This is the story of a small helical protein, a minibinder of 94 residues, designed to sit on rubrerythrin from Desulfuromonadales. Rubrerythrins are iron proteins best known from microbes that live without oxygen.

Target sequence: MSIFAASDVLQFAVRMEENGGLFYRKAAELSEKSEAKKLFQHLASEEAEHKKTFEKFLSQVTLYEPTEDYPGEYLAYLHNYIDGKVFFTDDTCALKSFDVASALDFAIQREMDAILYYTELKAFVSADDQKSIDAIIEEERKHFAQLSEIRKNI

Starting design: DDDDDEERRDALLGELGEIFAIHQVINRALFSVRFRLRRRLERLEEELERGGSEEIERQIAEVEREIATVSAAIEDAYADYEYGLDAVVEEARQ

Predicted structure:
Amino acid sequence: MSIFAASDVLQFAVRMEENGGLFYRKAAELSEKSEAKKLFQHLASEEAEHKKTFEKFLSQVTLYEPTEDYPGEYLAYLHNYIDGKVFFTDDTCALKSFDVASALDFAIQREMDAILYYTELKAFVSADDQKSIDAIIEEERKHFAQLSEIRKNI
Amino acid sequence: DDDDDEERRDALLGELGEIFAIHQVINRALFSVRFRLRRRLERLEEELERGGSEEIERQIAEVEREIATVSAAIEDAYADYEYGLDAVVEEARQ
Repeated sequence: MSIFAASDVLQFAVRMEENGGLFYRKAAELSEKSEAKKLFQHLASEEAEHKKTFEKFLSQVTLYEPTEDYPGEYLAYLHNYIDGKVFFTDDTCALKSFDVASALDFAIQREMDAILYYTELKAFVSADDQKSIDAIIEEERKHFAQLSEIRKNI
Repeated sequence: DDDDDEERRDALLGELGEIFAIHQVINRALFSVRFRLRRRLERLEEELERGGSEEIERQIAEVEREIATVSAAIEDAYADYEYGLDAVVEEARQ
């Protein structure tokens, strides 16, 4: 496996955290209810820390050349995920109204995608760094549960 | 008016969600294109090592330019995403 392939999957993880973090920061600014605002602020803060963690891994991959061959199925899975596992269909585009419920549905889907993507990403980092990814996955599971609870109550 | 403000902010939150969802699709598509280009670059570099030619070097340079174009598009998409989210928040302050 090439440094190029590992770099791409880590850059995508960094961008996932940036995208989610920015969304949560702006959602917090729009939220007037203290509980929801505090949740979005917390999610944004954790996403910012996750971004820093993946940026560290990215810099290490650039300096560290893997000497081991990994099975190609891990790379193929991540690239198939990037390539088109989730895409907007005509059904998604045909939904003309976007409201709080749909915004939460998209955020919940992002948390689920992150859990799956980061689980497979562990193959590209050291054993010590896998523990850091496990911690991130656990935090994403908590995000999923928290957002799901809000979603059920609306 | 308080009810109207809350309903308006809820609608704006939905708009943030729409912008977020669209950007995720665009961002994934751009990364997919760049990944395929980088795989092509790797194959060309292997061919160069086996017996390079000016044509292979030309193709490498062309693919490198395409990668730079897509990389710039990835950054532009994020800037557009940030601008869109900022605009929704600014609307809420009016």

Every structure and every verdict on binding below was computed, not measured in a laboratory.

The starting design laid two helices against the target, and the first carried most of the contacts. Along it, the binder's Leu13 and Leu16 met a greasy strip of the target that included Phe23, Ala27, Leu30 and Val100. Phe20 lay against the target's Asn19, Gly20, Phe23, Phe106 and Arg110. Farther along, the binder's Arg28 and Arg38 formed salt bridges with the target's Asp113 and Asp8. On the second helix, Tyr78, Tyr81 and Leu85 covered the target's Leu22, while Glu75, Asp86 and Arg93 paired with the target's Arg15, Lys26 and Glu29.

This design was the first baseline. Each mutant was built on the baseline of the moment and compared with it.

## Mutant 1: L13V and Y81S

The binder's Leu13 touched the target's Ala27 and Val100. Its Tyr81 lay against Asn19 and Leu22 of the target and hydrogen-bonded to the backbone of Asn19. The mutant was predicted to bind far worse, and the baseline stayed. The model could not settle on a placement, so there were no new contacts to read. Both mutations shrank a side chain, which probably cost contact area.

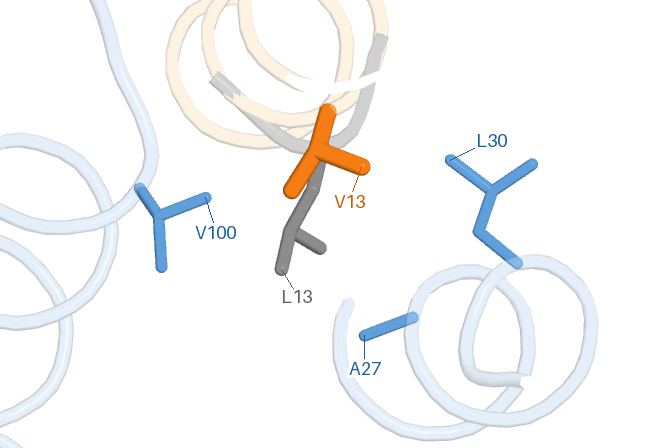
L13V laid onto the earlier design's pose, near the target's Ala27, Leu30 and Val100, with the old side chain in gray, the new one in orange and the target's residues in blue. Throughout, dashed lines are the polar contacts of just the one model drawn; the text counts only contacts that most of the models share.

## Mutant 2: G17R and E18K

The binder's Gly17 only grazed the target's Phe23, Ala103 and Phe106, and its Glu18 rested on Phe98. This mutant came out far behind in the prediction, leaving the baseline unchanged. Arg17 reached the target's Leu95 and Phe98, but Lys18 held nothing steadily. The binder shifted, and Phe20 and Ala21 each lost a contact. A likely reason is that a bulky arginine did not fit where glycine had sat close to the target.

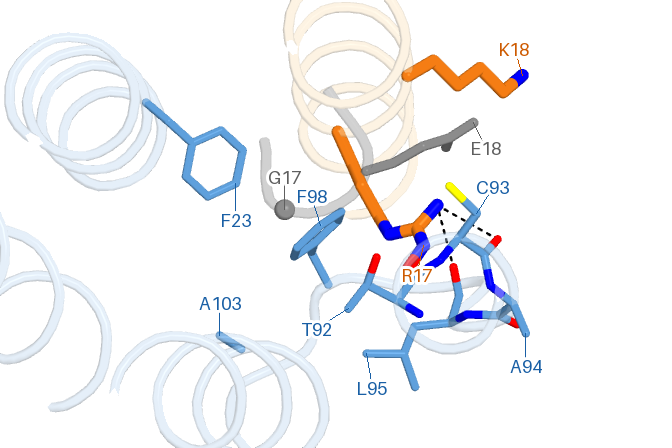
G17R and E18K, with the target's Phe23, Thr92, Cys93, Ala94, Leu95, Phe98 and Ala103.

## Mutant 3: R9H, Q24E and A29R

The binder's Arg9 made a salt bridge with the target's Glu32. Its Gln24 brushed Arg110, and its Ala29 had no steady contact. The mutant was predicted to bind better, so all three mutations were carried into a new baseline. His9 still touched Glu32 without the salt bridge, Glu24 hydrogen-bonded to the target's Asn19, and Arg29 found no steady partner. These contacts do not explain the gain, and nothing showed which mutation earned it.

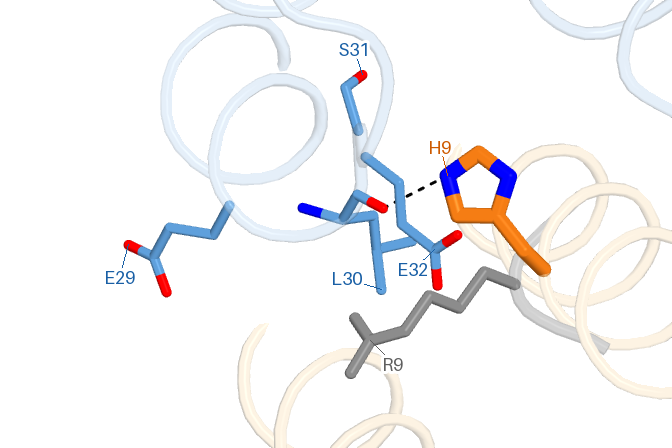
R9H, with the target's Glu29, Leu30, Ser31 and Glu32.

## Mutant 4: R36E, E75A and Y81I

In this baseline the binder's Arg36 had no steady contact. Glu75 held its salt bridge with the target's Arg15, and Tyr81 kept its place by Asn19 and Leu22. The trio was computed to be strongly unfavorable, and none of it was kept. Glu36 barely reached His79, Ala75 touched nothing steadily, and Ile81 only skimmed its old neighbors. Losing the polar links to Arg15 and Asn19 probably hurt, although the three changes cannot be separated.

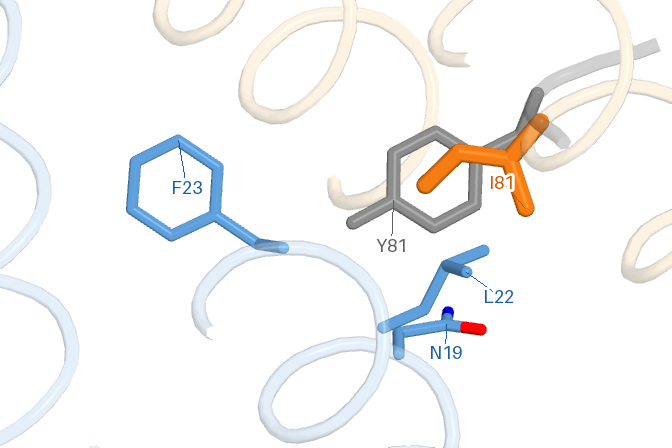
Y81I, with the target's Asn19, Leu22 and Phe23.

## Mutant 5: E24Q, R28K and D86N

The binder's Glu24 hydrogen-bonded to the target's Asn19, Arg28 lay on Phe12 and Ile82, and Asp86 made a salt bridge with Lys26. In the prediction the mutant came out level with the baseline, which was retained. Gln24 touched Asn19 and Arg110 only lightly, Lys28 kept Phe12 alone, and Asn86 hydrogen-bonded to Lys26. All three replacements were close in size and still polar, which may be why so little changed.

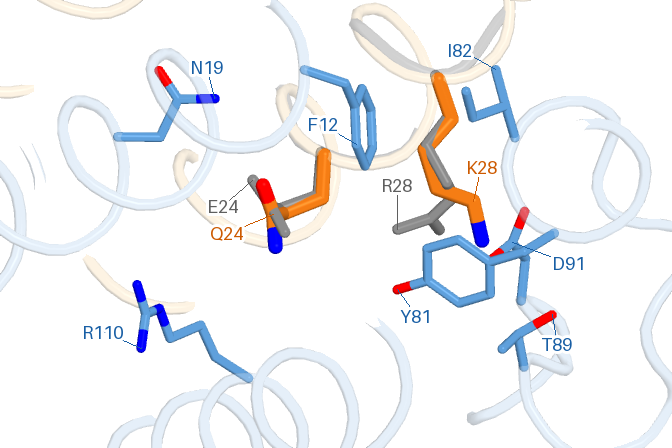
R28K and E24Q, with the target's Phe12, Asn19, Tyr81, Ile82, Thr89, Asp91 and Arg110.

## Mutant 6: F20W and R34Y

The binder's Phe20 met the target's Asn19, Gly20, Phe23, Phe106 and Arg110, while its Arg34 hydrogen-bonded to Gln11. The pair came out ahead in the prediction, and both mutations joined the baseline. Trp20 gave up Asn19 but added Ala107, and Tyr34 kept the Gln11 bond while also lying against that residue. The binder shifted, bringing Glu24 onto Phe106 and Leu12 onto Leu30. Tryptophan's larger aromatic surface probably suited this greasy patch, though Tyr34 may share the credit.

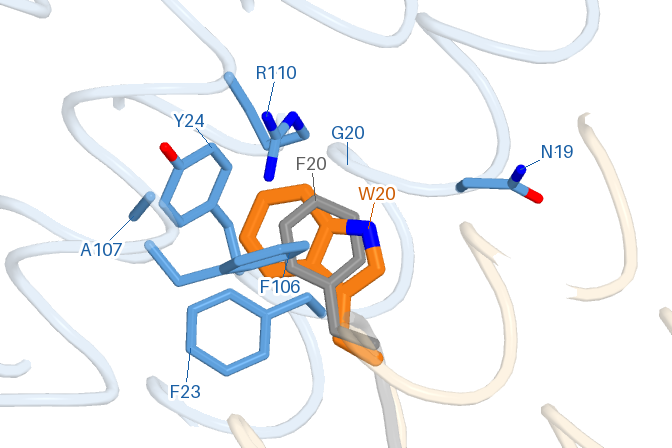
F20W, with the target's Asn19, Gly20, Phe23, Tyr24, Phe106, Ala107 and Arg110.

## Mutant 7: L16A and W20F

The binder's Leu16 covered the target's Phe23, Lys26, Ala27 and Leu30. Trp20 lay on Gly20, Phe23, Phe106, Ala107 and Arg110. Together the mutations were predicted to bind worse, and the baseline held. Ala16 barely met Phe23 and Leu30, while Phe20 regained Asn19 and lost Ala107. Both replacements were smaller, so lost hydrophobic contact is the likely cause.

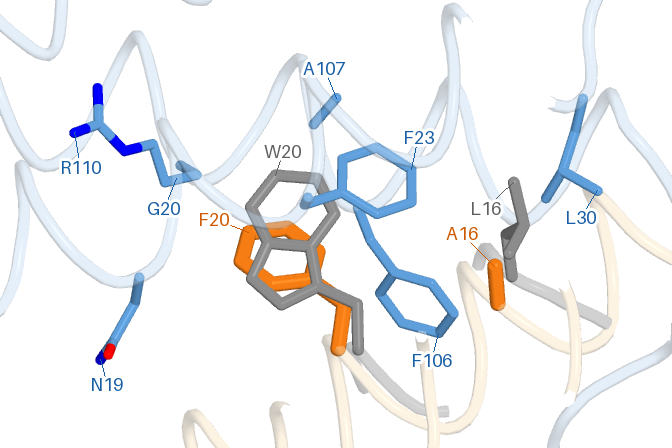
W20F and L16A, with the target's Asn19, Gly20, Phe23, Leu30, Phe106, Ala107 and Arg110.

## Mutant 8: W20Y and R29A

Trp20 sat as before. The binder's Arg29 now lay on the target's Phe88 and hydrogen-bonded to the backbone of Phe87. The mutant was computed to be highly unfavorable, so neither change was adopted. Tyr20 kept Phe23 and Arg110 but lost Gly20, Phe106 and Ala107, and Ala29 had no steady contact. Tyrosine is smaller and more polar than tryptophan, which may have suited this patch poorly; the loss of Arg29 could also have contributed.

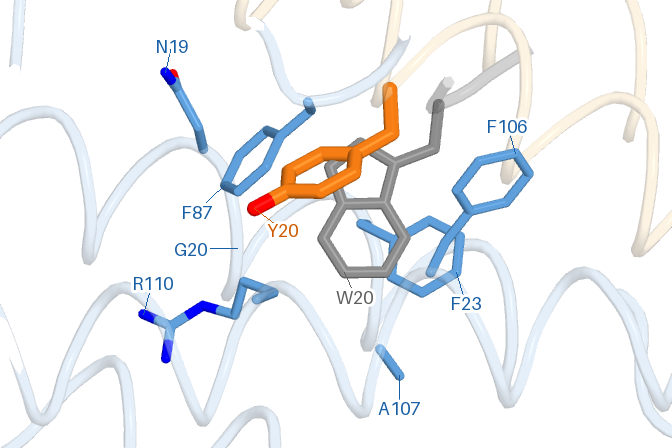
W20Y, with the target's Asn19, Gly20, Phe23, Phe87, Phe106, Ala107 and Arg110.

## Mutant 9: E24A and E75W

In this baseline the binder's Glu24 lay against the target's Phe106 and Arg110, and Glu75 made its salt bridge with Arg15. The prediction put this mutant far behind, and the baseline survived. No reliable placement emerged, so the new contacts are unknown. Each mutation removed a negative charge near a target arginine, a plausible reason for the loss.

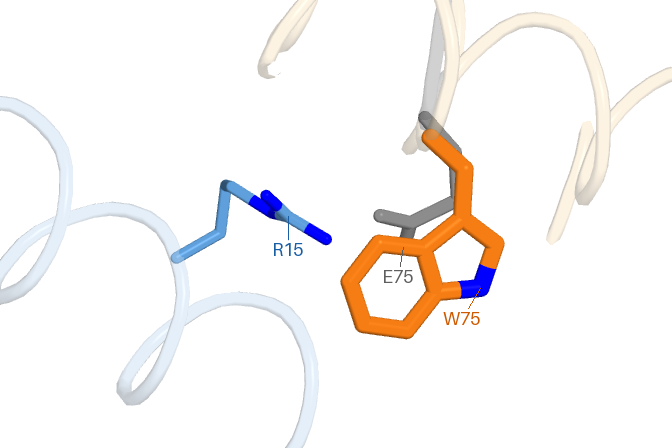
E75W laid onto the earlier design's pose, with the target's Arg15.

## Mutant 10: E24R and E82R

Glu24 was placed as just described, and the binder's Glu82 rested on the target's Leu22. The two mutations were predicted to bind far worse and were dropped. Arg24 formed salt bridges with the target's Asp91 and Asp113 and touched Phe88 and Gln109, while Arg82 stayed on Leu22. Trp20, however, lost Gly20 and Ala107. The new salt bridges apparently did not repay that disturbed packing.

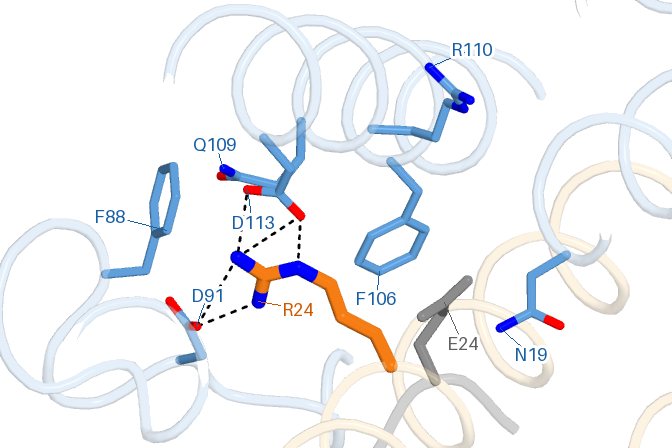
E24R, with the target's Asn19, Phe88, Asp91, Phe106, Gln109, Arg110 and Asp113.

## Mutant 11: W20Y, R29A and Y78F

Trp20 and Arg29 had the contacts already described, and the binder's Tyr78 touched the target's Glu18 and Leu22. The trio came out far behind in the prediction, and the baseline was kept. Tyr20 held Phe106 this time but still missed Gly20 and Ala107. Ala29 again had no steady contact, and Phe78 added Arg15 to its neighbors. Since W20Y and R29A had fared just as poorly without Y78F, the effect of that third mutation could not be read.

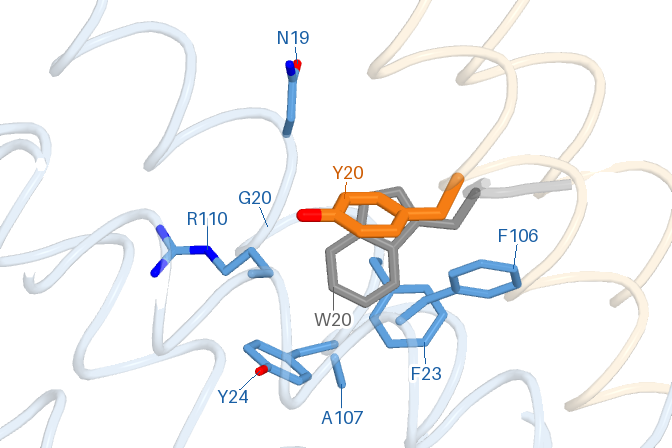
W20Y, with the target's Asn19, Gly20, Phe23, Tyr24, Phe106, Ala107 and Arg110.

## Mutant 12: D10E and E24L

The binder's Asp10 touched the target's Val100, and Glu24 touched Phe106 and Arg110. The pair was computed to be unfavorable and went no further. Both new residues kept the contacts of the old ones. Leucine carries no charge, so a likely reason is the loss of a negative group beside Arg110, although D10E may have played a part.

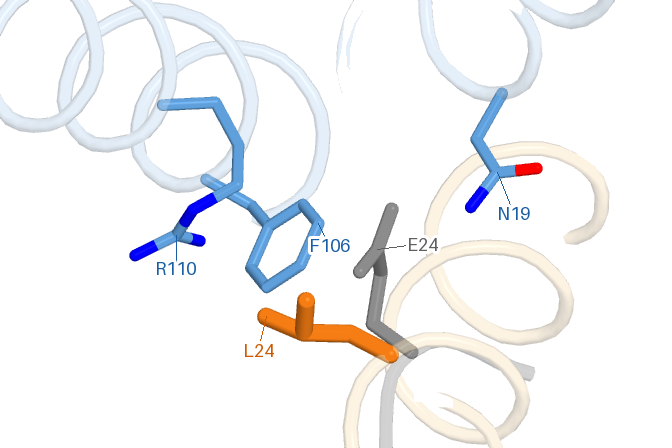
E24L, with the target's Asn19, Phe106 and Arg110.

## Mutant 13: Y34R, E42M and E82D

The binder's Tyr34 lay on the target's Gln11 and hydrogen-bonded to it, Glu42 grazed Ile3, and Glu82 rested on Leu22. This mutant was predicted to bind worse, and the baseline remained. Arg34 kept the Gln11 bond and gained a salt bridge with Asp8, Met42 settled on Ser2 and Phe4, and Asp82 stayed on Leu22. These contacts look no poorer than the old ones, so they do not explain the result.

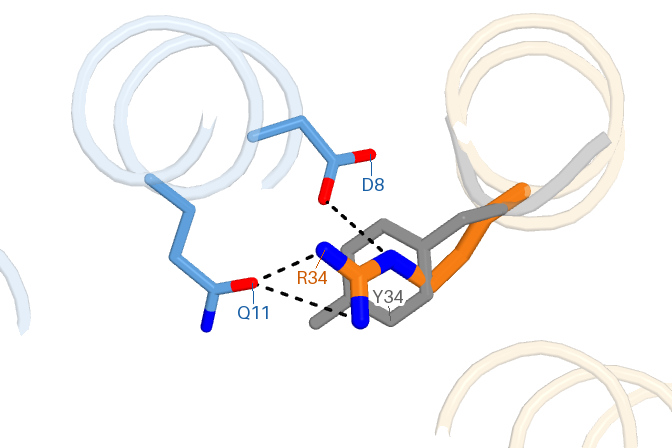
Y34R, with the target's Asp8 and Gln11.

## Mutant 14: R29K and R93G

Arg29 held the backbone of the target's Phe87 and lay on Phe88, while the binder's Arg93 made a salt bridge with Glu29. The mutant came out behind in the prediction and was set aside. Lys29 paired with the target's Asp91 instead, Gly93 touched nothing steadily, and Arg28 lost its salt bridge with Asp113. Fewer charge pairings overall may account for the drop, but the two mutations cannot be told apart.

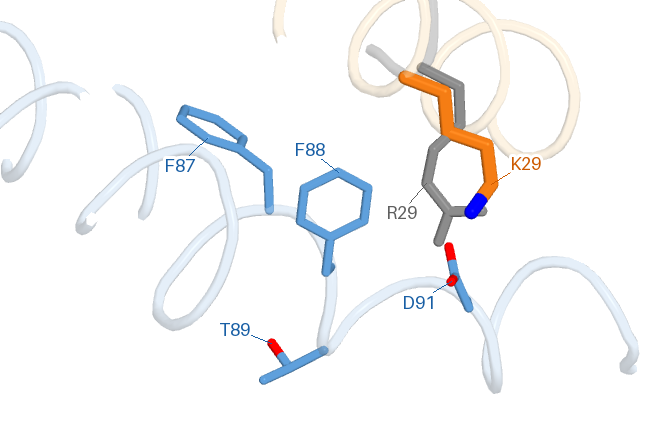
R29K, with the target's Phe87, Phe88, Thr89 and Asp91.

## Mutant 15: E24R and Y81V

Glu24 again lay by the target's Phe106 and Arg110, and Tyr81 by Asn19 and Leu22, with its bond to the backbone of Asn19. The pair was predicted to bind far worse, and the baseline stood. With no dependable placement, there were no contacts to compare. Valine is smaller than tyrosine and its side chain cannot hydrogen-bond, which may have contributed.

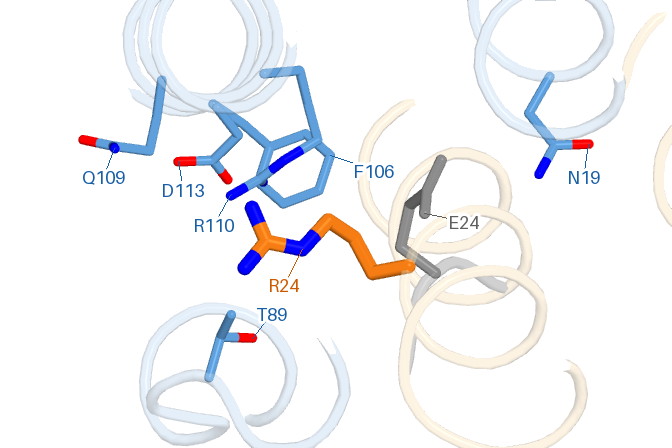
E24R laid onto the earlier design's pose, with the target's Asn19, Thr89, Phe106, Gln109, Arg110 and Asp113.

## The final design

The overall best was the mutant carrying F20W and R34Y on top of R9H, Q24E and A29R. It was predicted to bind far better than the starting design.

Final design: DDDDDEERHDALLGELGEIWAIHEVINRRLFSVYFRLRRRLERLEEELERGGSEEIERQIAEVEREIATVSAAIEDAYADYEYGLDAVVEEARQ

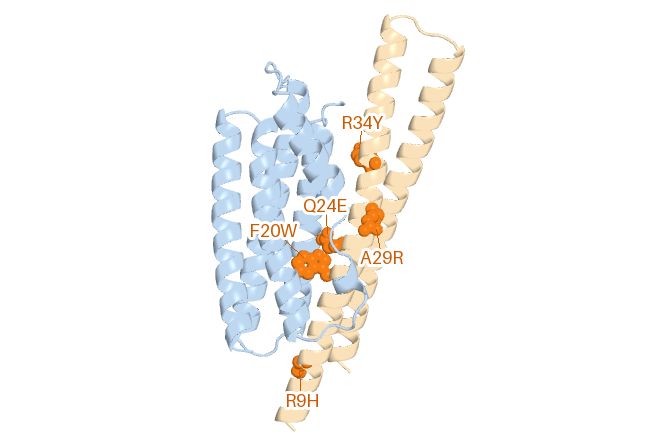
The whole final complex, with the target in pale blue, the binder in pale orange and the side chains that differ from the start as orange spheres.

## What this target wants from a binder

The predictions favor a large, flat aromatic at position 20, against the target's Phe23, Phe106 and Ala107. Tryptophan was best there, while phenylalanine and tyrosine fell behind, always alongside other mutations. Leucines at 13 and 16 suit the neighboring greasy strip, and trimming either coincided with a loss.

At position 24, near Arg110, glutamate is favored. Alanine, leucine and arginine all came with losses, while glutamine made little difference in an earlier baseline. On the second helix, Tyr81 is worth keeping for its ring and its bond to the backbone of Asn19, since serine, isoleucine and valine all appeared in poor mutants. Glu75 opposite Arg15 also looks worth keeping.

Support for Arg29, Tyr34 and Arg93 is weaker, because each was tested only in company. What to avoid is clearer: bulk at Gly17 together with a positive charge at 18, small side chains in the greasy strip, and the assumption that a new salt bridge will pay for disturbed packing.